# Fitting a nanobody to a RelE/ParE family toxin

How does a binder cover a greasy patch of protein when positive charges stand right beside it? Nonpolar side chains gain from being hidden from water, while arginine and lysine need either water or a polar partner. That was the problem posed by this largely helical site on a bacterial RelE/ParE family toxin, part of a type II toxin-antitoxin system.

The target: MADRRPNYKVLPLPIVQKWATKKLSTAQLREGIKLVRQLRFYPAVPDLKIERCGDGLKIDIEHSSIGQQGWLRAVFCVDEKSKTIYVVHLFWKKTNAILVADRVLADQRISALKHALTRGQKPWR

The starting nanobody: QVQLQESGGGLVQAGGSLRLSCTVSGRISSLSSMGWFRQAAGKGREFVAAMLLENDRTYHTDSVKGRFTISKDSAKNTMYLQMNSLKPEDTAVYYCAHSEIFFLSEEPEDYSNWGQGTQVTVSS

This is the structural model for those sequences.
Amino acid sequence: MADRRPNYKVLPLPIVQKWATKKLSTAQLREGIKLVRQLRFYPAVPDLKIERCGDGLKIDIEHSSIGQQGWLRAVFCVDEKSKTIYVVHLFWKKTNAILVADRVLADQRISALKHALTRGQKPWR
Amino acid sequence: QVQLQESGGGLVQAGGSLRLSCTVSGRISSLSSMGWFRQAAGKGREFVAAMLLENDRTYHTDSVKGRFTISKDSAKNTMYLQMNSLKPEDTAVYYCAHSEIFFLSEEPEDYSNWGQGTQVTVSS
Repeated sequence: MADRRPNYKVLPLPIVQKWATKKLSTAQLREGIKLVRQLRFYPAVPDLKIERCGDGLKIDIEHSSIGQQGWLRAVFCVDEKSKTIYVVHLFWKKTNAILVADRVLADQRISALKHALTRGQKPWR
Repeated sequence: QVQLQESGGGLVQAGGSLRLSCTVSGRISSLSSMGWFRQAAGKGREFVAAMLLENDRTYHTDSVKGRFTISKDSAKNTMYLQMNSLKPEDTAVYYCAHSEIFFLSEEPEDYSNWGQGTQVTVSS
């Protein structure tokens, strides 16, 4: 039990962090980060349903402390070189299908992130 | 390079007060967080309080809520922990810490920079 070690560091992009602090209560923020941090153990995360979403991966986060809006959705991508999972988009799940605007935004952020990482730059603020 | 330096620890009688300071040298983003942890002899580091630097949102662990207050003075690049109604069980080395993650985390591994610690001893 004490031997379970995280495989990845989880870093939400700064724009995602800013959205979360603006849109979530302190209780929601703390509970949301606990759920997103389970990705440290990716791919061994049995409590998370991970699905493909455009150029990235997504999870849906349902938790009573996140609020009456139902589910949050996080889109992330994995950088194996740095062993880092970047959360590129976080938003309220409005429908079962992801809206085109959210998929396009996530894909744009993944593209910009991959470009920066290829150049040896830190993911940006 | 970010460096943190705690000060303000010492010996105080139960019921007393202390204010700890954490001076930050180097540049940190307003989209980050800082926290206070403590470590009693023979125990692991325990979360005390944290704050988001951009909007001053704070969180305190239940055992200190109402007695301790985390705050900052951005002009002085200093974070504070005001500790009132101190109890012997508050005796510990207190550490300030900085995280690039702009979320309030109780987990020490989410903090990348740590101070050296300052001893707080509360006598009965």

Every structure and binding effect here was computed, and nothing was measured. A script made each mutant from the running best, initially the starting nanobody. Substitutions were always in the binder's loops, CDR1 to CDR3, and the residues they touched were the target's. Numbering ran sequentially along each chain, without an antibody scheme.

## 1. F103W+E106L

We begin in CDR3, where Phe103 lay against the target's Pro12, Leu29 and Ile33, and Glu106 formed a salt bridge with Arg30. Predicted binding was essentially unchanged, so the starting design stayed. Trp103 additionally reached Gln17 and Ala20, while Leu106 found no steady partner. Extra packing may have offset the lost salt bridge.

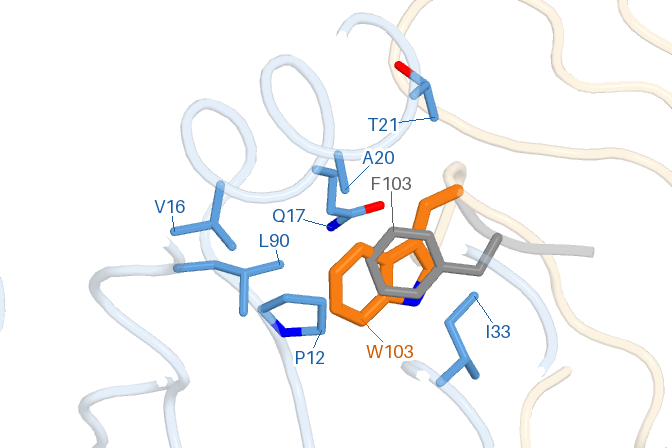
F103W near target Pro12, Gln17 and Ile33, with the old side chain gray, the new one orange and target residues blue. Here and below, any dashes link polar atoms that lie close in one sampled model; the text follows the consensus of the predictions, so the two can differ.

## 2. R57S+F103Y+D110N

Arg57 in CDR2 hydrogen-bonded to the target's Thr26 and the backbone of Thr21 and Leu24. Phe103 covered the nonpolar patch, and Asp110 paired with Arg37. This mutant came out behind in the prediction and was dropped. It had no reliable placement, so blaming lost polar contacts remained an inference.

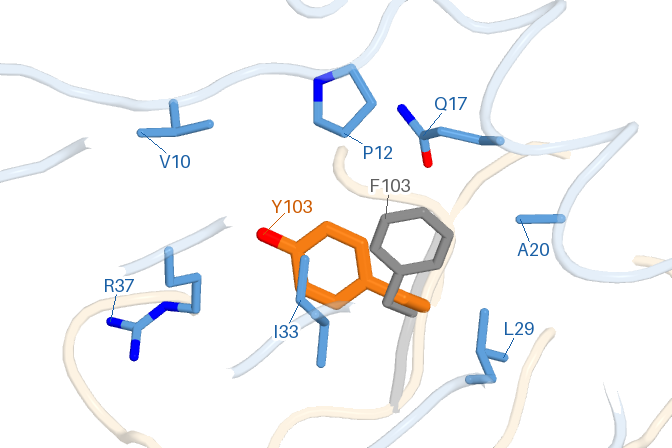
F103Y laid onto the earlier design's pose, near target Pro12, Leu29 and Ile33.

## 3. E54R

Glu54 in CDR2 had no steady contact with the target. Reversing its charge left predicted binding about level, and the substitution was not kept. Arg54 gained a hydrogen bond to Thr21, but CDR3 lost backbone hydrogen bonds to Gln17 and Arg30, perhaps an even trade.

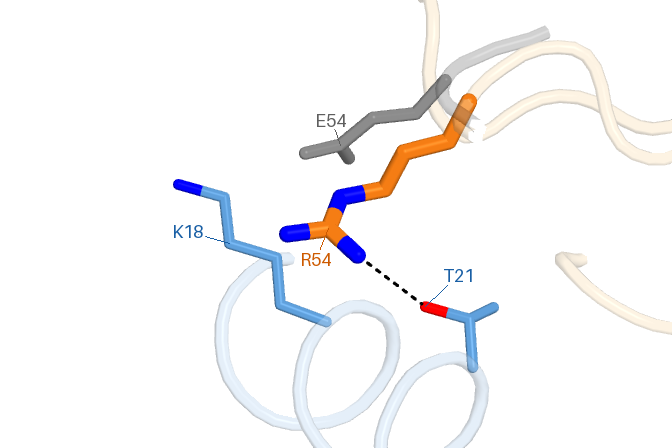
E54R beside target Lys18 and Thr21.

## 4. L52M+E54S+L104I

Leu52 in CDR2 only grazed Thr21 and Leu29, and Glu54 lacked a partner. Leu104 rested on the target's Arg30 and hydrogen-bonded to it through its own backbone. The calculation disfavored the combination, and its contacts were uncertain. Isoleucine branches close to the backbone and might have disturbed that bond, though it was never tested alone.

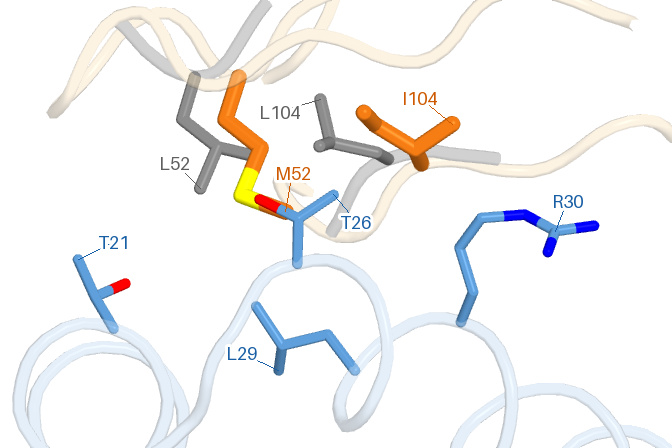
L104I and L52M near target Thr21, Leu29 and Arg30.

## 5. R57Y+Y59S

Here Arg57 held the target's backbone, while its CDR2 neighbor Tyr59 leaned on Arg30. Predicted binding was reduced, leaving the starting design in place. No dependable complex emerged, but tyrosine probably could not reproduce arginine's spread of hydrogen-bond donors.

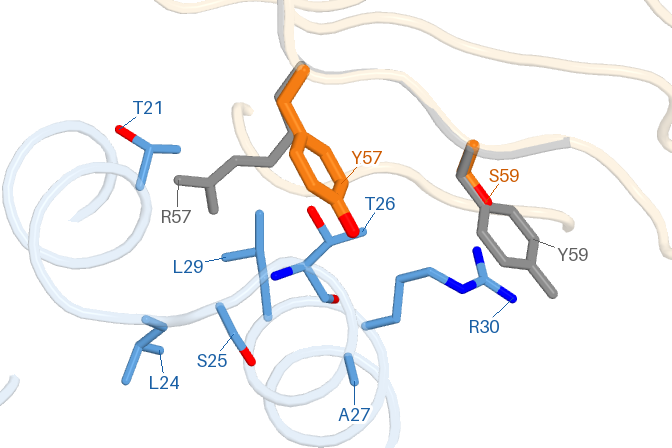
R57Y and Y59S laid onto the earlier design's pose, near target Leu24, Thr26 and Arg30.

## 6. L31F+E106T+E109D

Leu31 in CDR1 touched Lys18. In CDR3, Glu106 paired with Arg30, and Glu109 with Arg37 and Arg40. The result was a predicted loss, with no trustworthy geometry. Removing one acid and shortening another may have left the target's arginines less well matched.

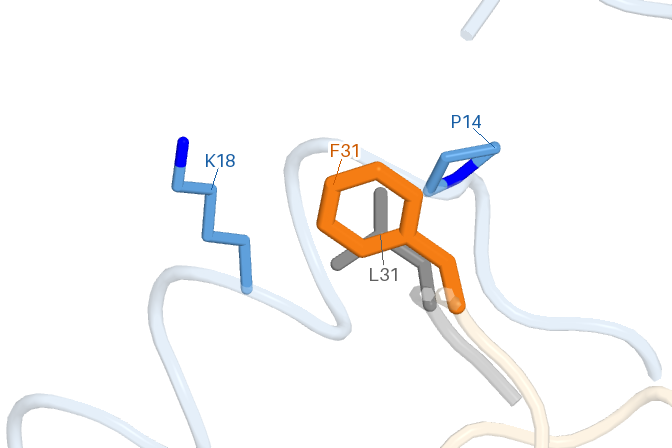
L31F beside target Pro14 and Lys18.

## 7. F103P

Now consider Phe103 alone, its ring against Pro12, Leu29 and Ile33. The proline mutant came out ahead in the prediction and became the running best. Pro103 sat against Thr21 and Leu29, and its neighbors changed partners. The binder's Phe102 left Gln17 and Thr21 for the target's strand residues Val10 and Pro12, while Glu100 gained a backbone hydrogen bond to Gln17. Proline restricts the backbone, so the likely benefit was a loop shape that seated Phe102 on nonpolar surface.

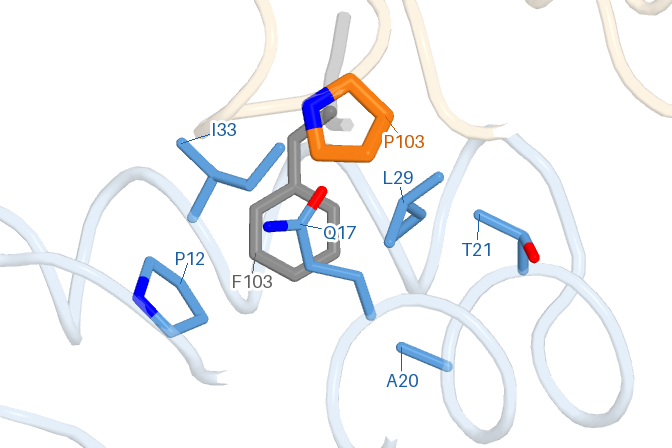
F103P among target Pro12, Thr21, Leu29 and Ile33.

## 8. R57K+Y59L+E106R

With Pro103 in place, Arg57 bonded to the backbone of Thr21, Leu24 and Ser25, while Tyr59 and Glu106 both engaged Arg30. By the model, this mutant was far less likely to bind. It could not be placed with confidence, but swapping an acid for arginine beside the target's Arg30 plausibly turned attraction into repulsion.

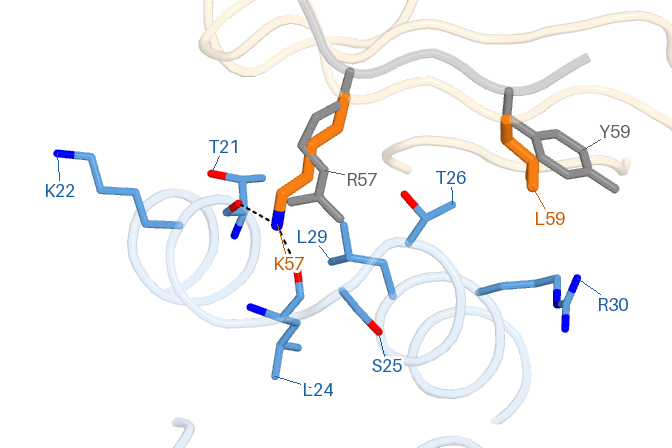
R57K and Y59L near target Thr21, Thr26 and Arg30.

## 9. L31F+F102I

Leu31 touched Pro14 and Lys18, and Phe102 nestled among the target's Val10, Pro12, Ile33, Val36 and Arg37. A large predicted loss followed, without a reliable structure. Isoleucine may have filled the ring's space poorly, although Phe31, present in an earlier losing mutant too, could have shared the blame.

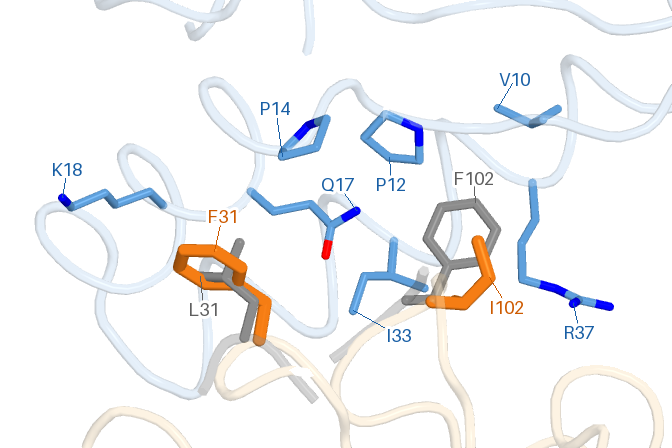
F102I and L31F near target Val10, Pro12, Lys18 and Ile33.

## 10. Y59L+E100D+P103G

Tyr59 hydrogen-bonded to Arg30, the backbone of Glu100 bonded to Gln17, and Pro103 met Thr21 and Leu29. The calculation strongly disfavored these substitutions and left their contacts unresolved. Flexible glycine may have undone the loop shape that proline supported.

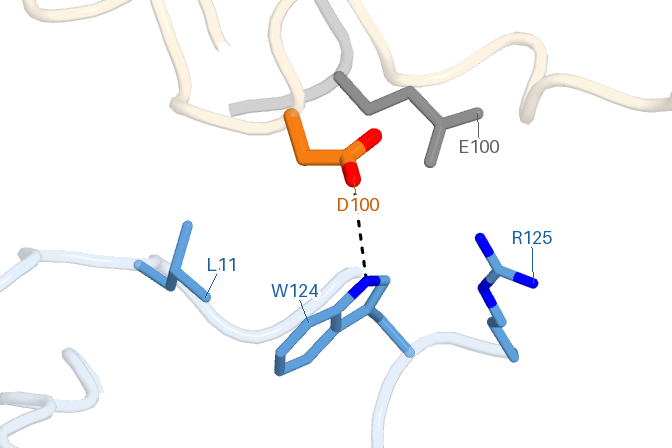
E100D near target Leu11, Trp124 and Arg125.

## 11. R57K+I101T+E109K

Arg57 gripped the target's backbone, Ile101 lay on Leu11 and Pro12, and Glu109 by now only brushed Arg37 and Arg40. This mutant fell behind in the prediction, with no clear binding arrangement. Each substitution carried a possible cost: fewer hydrogen-bond donors at 57, less nonpolar surface at 101, and a positive charge near arginines at 109.

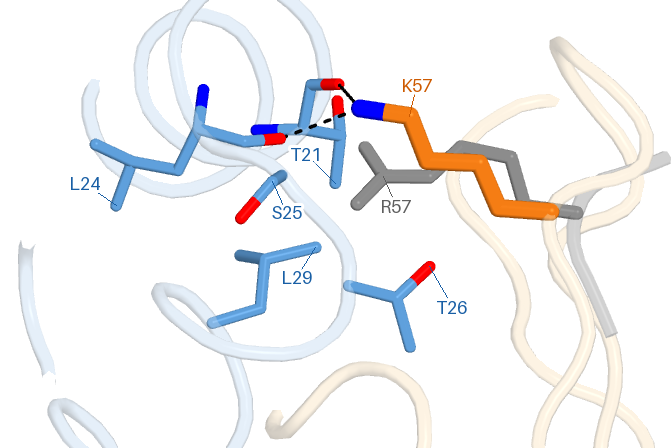
R57K beside target Thr21, Leu24 and Ser25.

## 12. E100Q+I101L+L104R

Within CDR3, Glu100 bonded through its backbone to Gln17, Ile101 covered Leu11 and Pro12, and Leu104 skimmed Thr26, Leu29 and Arg30. Predicted binding was sharply reduced, and the F103P design remained the running best. The geometry was uncertain, but a new arginine near the target's Arg30 was a reasonable suspect.

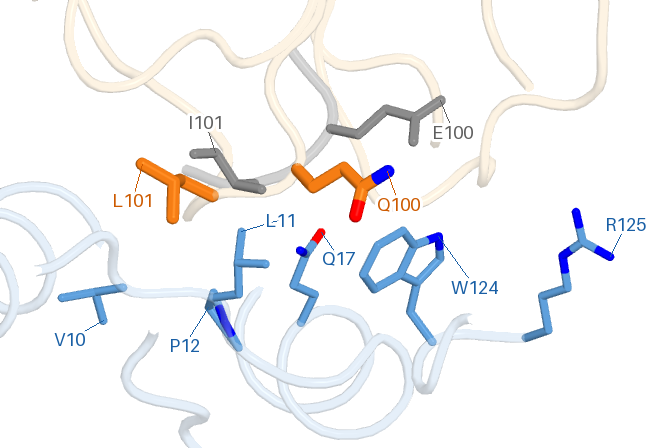
I101L and E100Q near target Leu11, Pro12 and Gln17.

## 13. R57P

This time Arg57 changed alone, from a side chain that bonded to Thr26 and the backbone of Thr21, Leu24 and Ser25. The model rated the mutant less likely to bind and gave it no firm placement. Proline cannot donate those hydrogen bonds, which probably mattered, though it may also have bent CDR2.

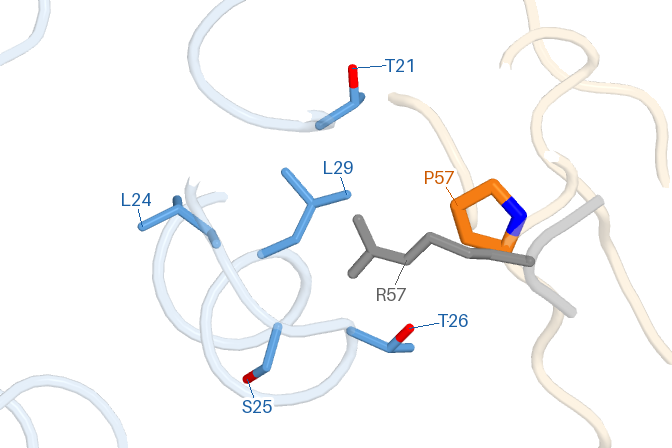
R57P beside target Thr21, Leu24, Ser25 and Thr26.

## 14. L31D+L52Y

Leu31 rested on Pro14 and Lys18, and Leu52 on Thr21. Together the substitutions gave a predicted gain, and both joined Pro103 in the running best. Asp31 kept the Pro14 contact, while Tyr52 spread across Gln17, Lys18 and Thr21 and hydrogen-bonded to the backbone of Lys18. The binder's Asn55 also gained a hydrogen bond to Thr21. Tyrosine's ring and hydroxyl seemed suited to this helix, and aspartate perhaps to the nearby positive charge, but neither could be credited separately.

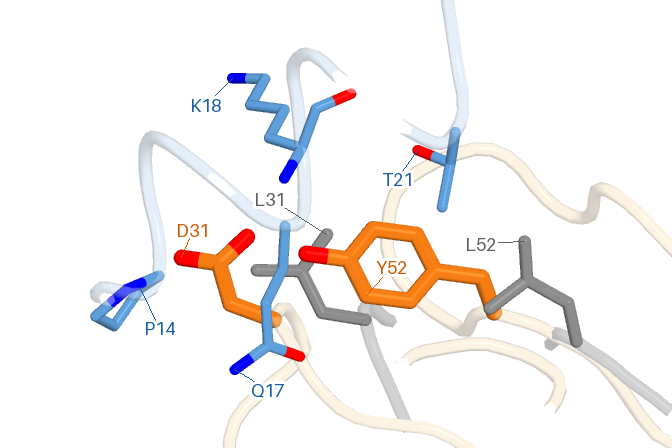
L52Y and L31D near target Pro14, Gln17, Lys18 and Thr21.

## 15. E54R+Y59Q+E107Q

Glu54 now formed a salt bridge with Lys18, Tyr59 lay against Thr26 and Arg30, and Glu107 touched Arg37. Predicted binding was improved, and all three substitutions were carried forward. Gln59 kept only Thr26, Gln107 stayed on Arg37, and Arg54 lay against Lys18 despite their like charges. The binder's Arg57 also lost its hydrogen bond to Thr26. These contacts did not explain the gain.

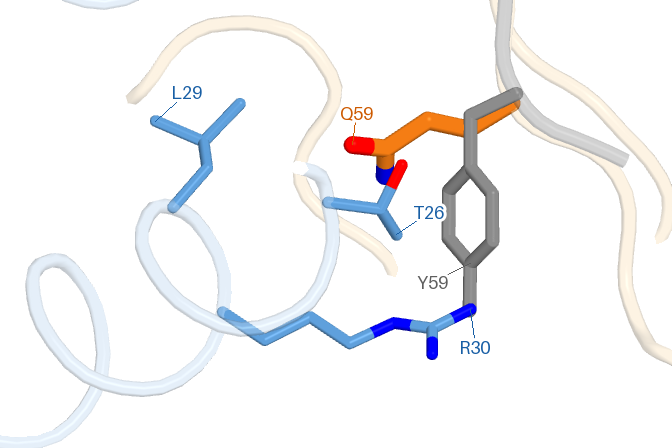
Y59Q near target Thr26, Leu29 and Arg30.

## 16. N55Q

Asn55 in CDR2 hydrogen-bonded to Thr21, and glutamine offered the same amide one carbon farther out. The mutant came out far behind in the prediction and was discarded. Yet Gln55 kept that bond, added one to the backbone of Lys18, and touched Thr21 and Lys22. The binder's Arg57 lost its packing against Thr21, so crowding was possible, but the contacts hardly accounted for so large a loss.

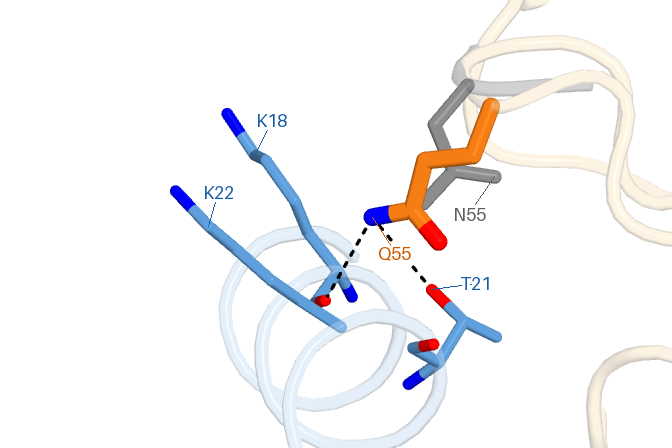
N55Q beside target Lys18, Thr21 and Lys22.

## What the target wanted from a binder

The overall best was mutant 15, carrying L31D+L52Y+E54R+Y59Q+F103P+E107Q. It came out far ahead of the start in the prediction, with moderate confidence in its modelled interface.

The final nanobody: QVQLQESGGGLVQAGGSLRLSCTVSGRISSDSSMGWFRQAAGKGREFVAAMYLRNDRTQHTDSVKGRFTISKDSAKNTMYLQMNSLKPEDTAVYYCAHSEIFPLSEQPEDYSNWGQGTQVTVSS

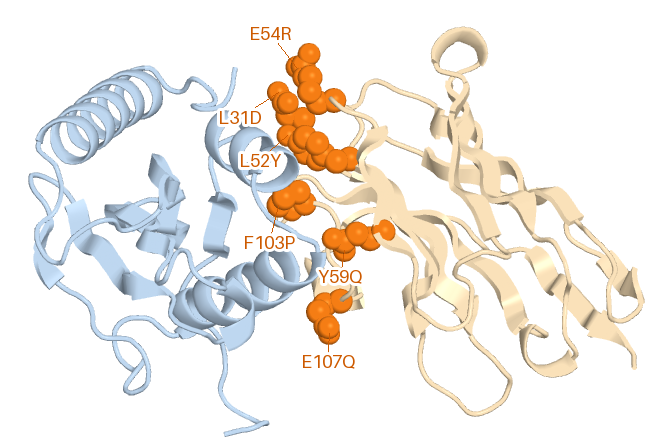
The final complex, with the target pale blue, the binder pale orange and side chains that differ from the start as orange spheres.

In CDR3, the predictions favored proline at 103 beside a phenylalanine at 102, whose ring covered the target's Val10, Pro12, Ile33 and Val36. The nonpolar Ile101 and Leu104 flanked that pair, and acids at binder positions 106 and 110 met the target's Arg30 and Arg37.

In CDR2, they favored arginine at 57 to reach the target's backbone and the short amide of asparagine at 55 to meet Thr21. Tyrosine at 52, along the helix, was favored together with aspartate at 31 in CDR1. Arginine at 54 and glutamines at 59 and 107 were favored only as a group.

The clearest substitutions to avoid were R57P and N55Q, each disfavored alone. Mutants that shrank Phe102, put glycine at 103 or added positive charge to CDR3 also fell behind, though always alongside other substitutions. Overall, the predictions favored a constrained nonpolar loop with well-placed polar partners around it, and added contacts alone did not ensure a gain.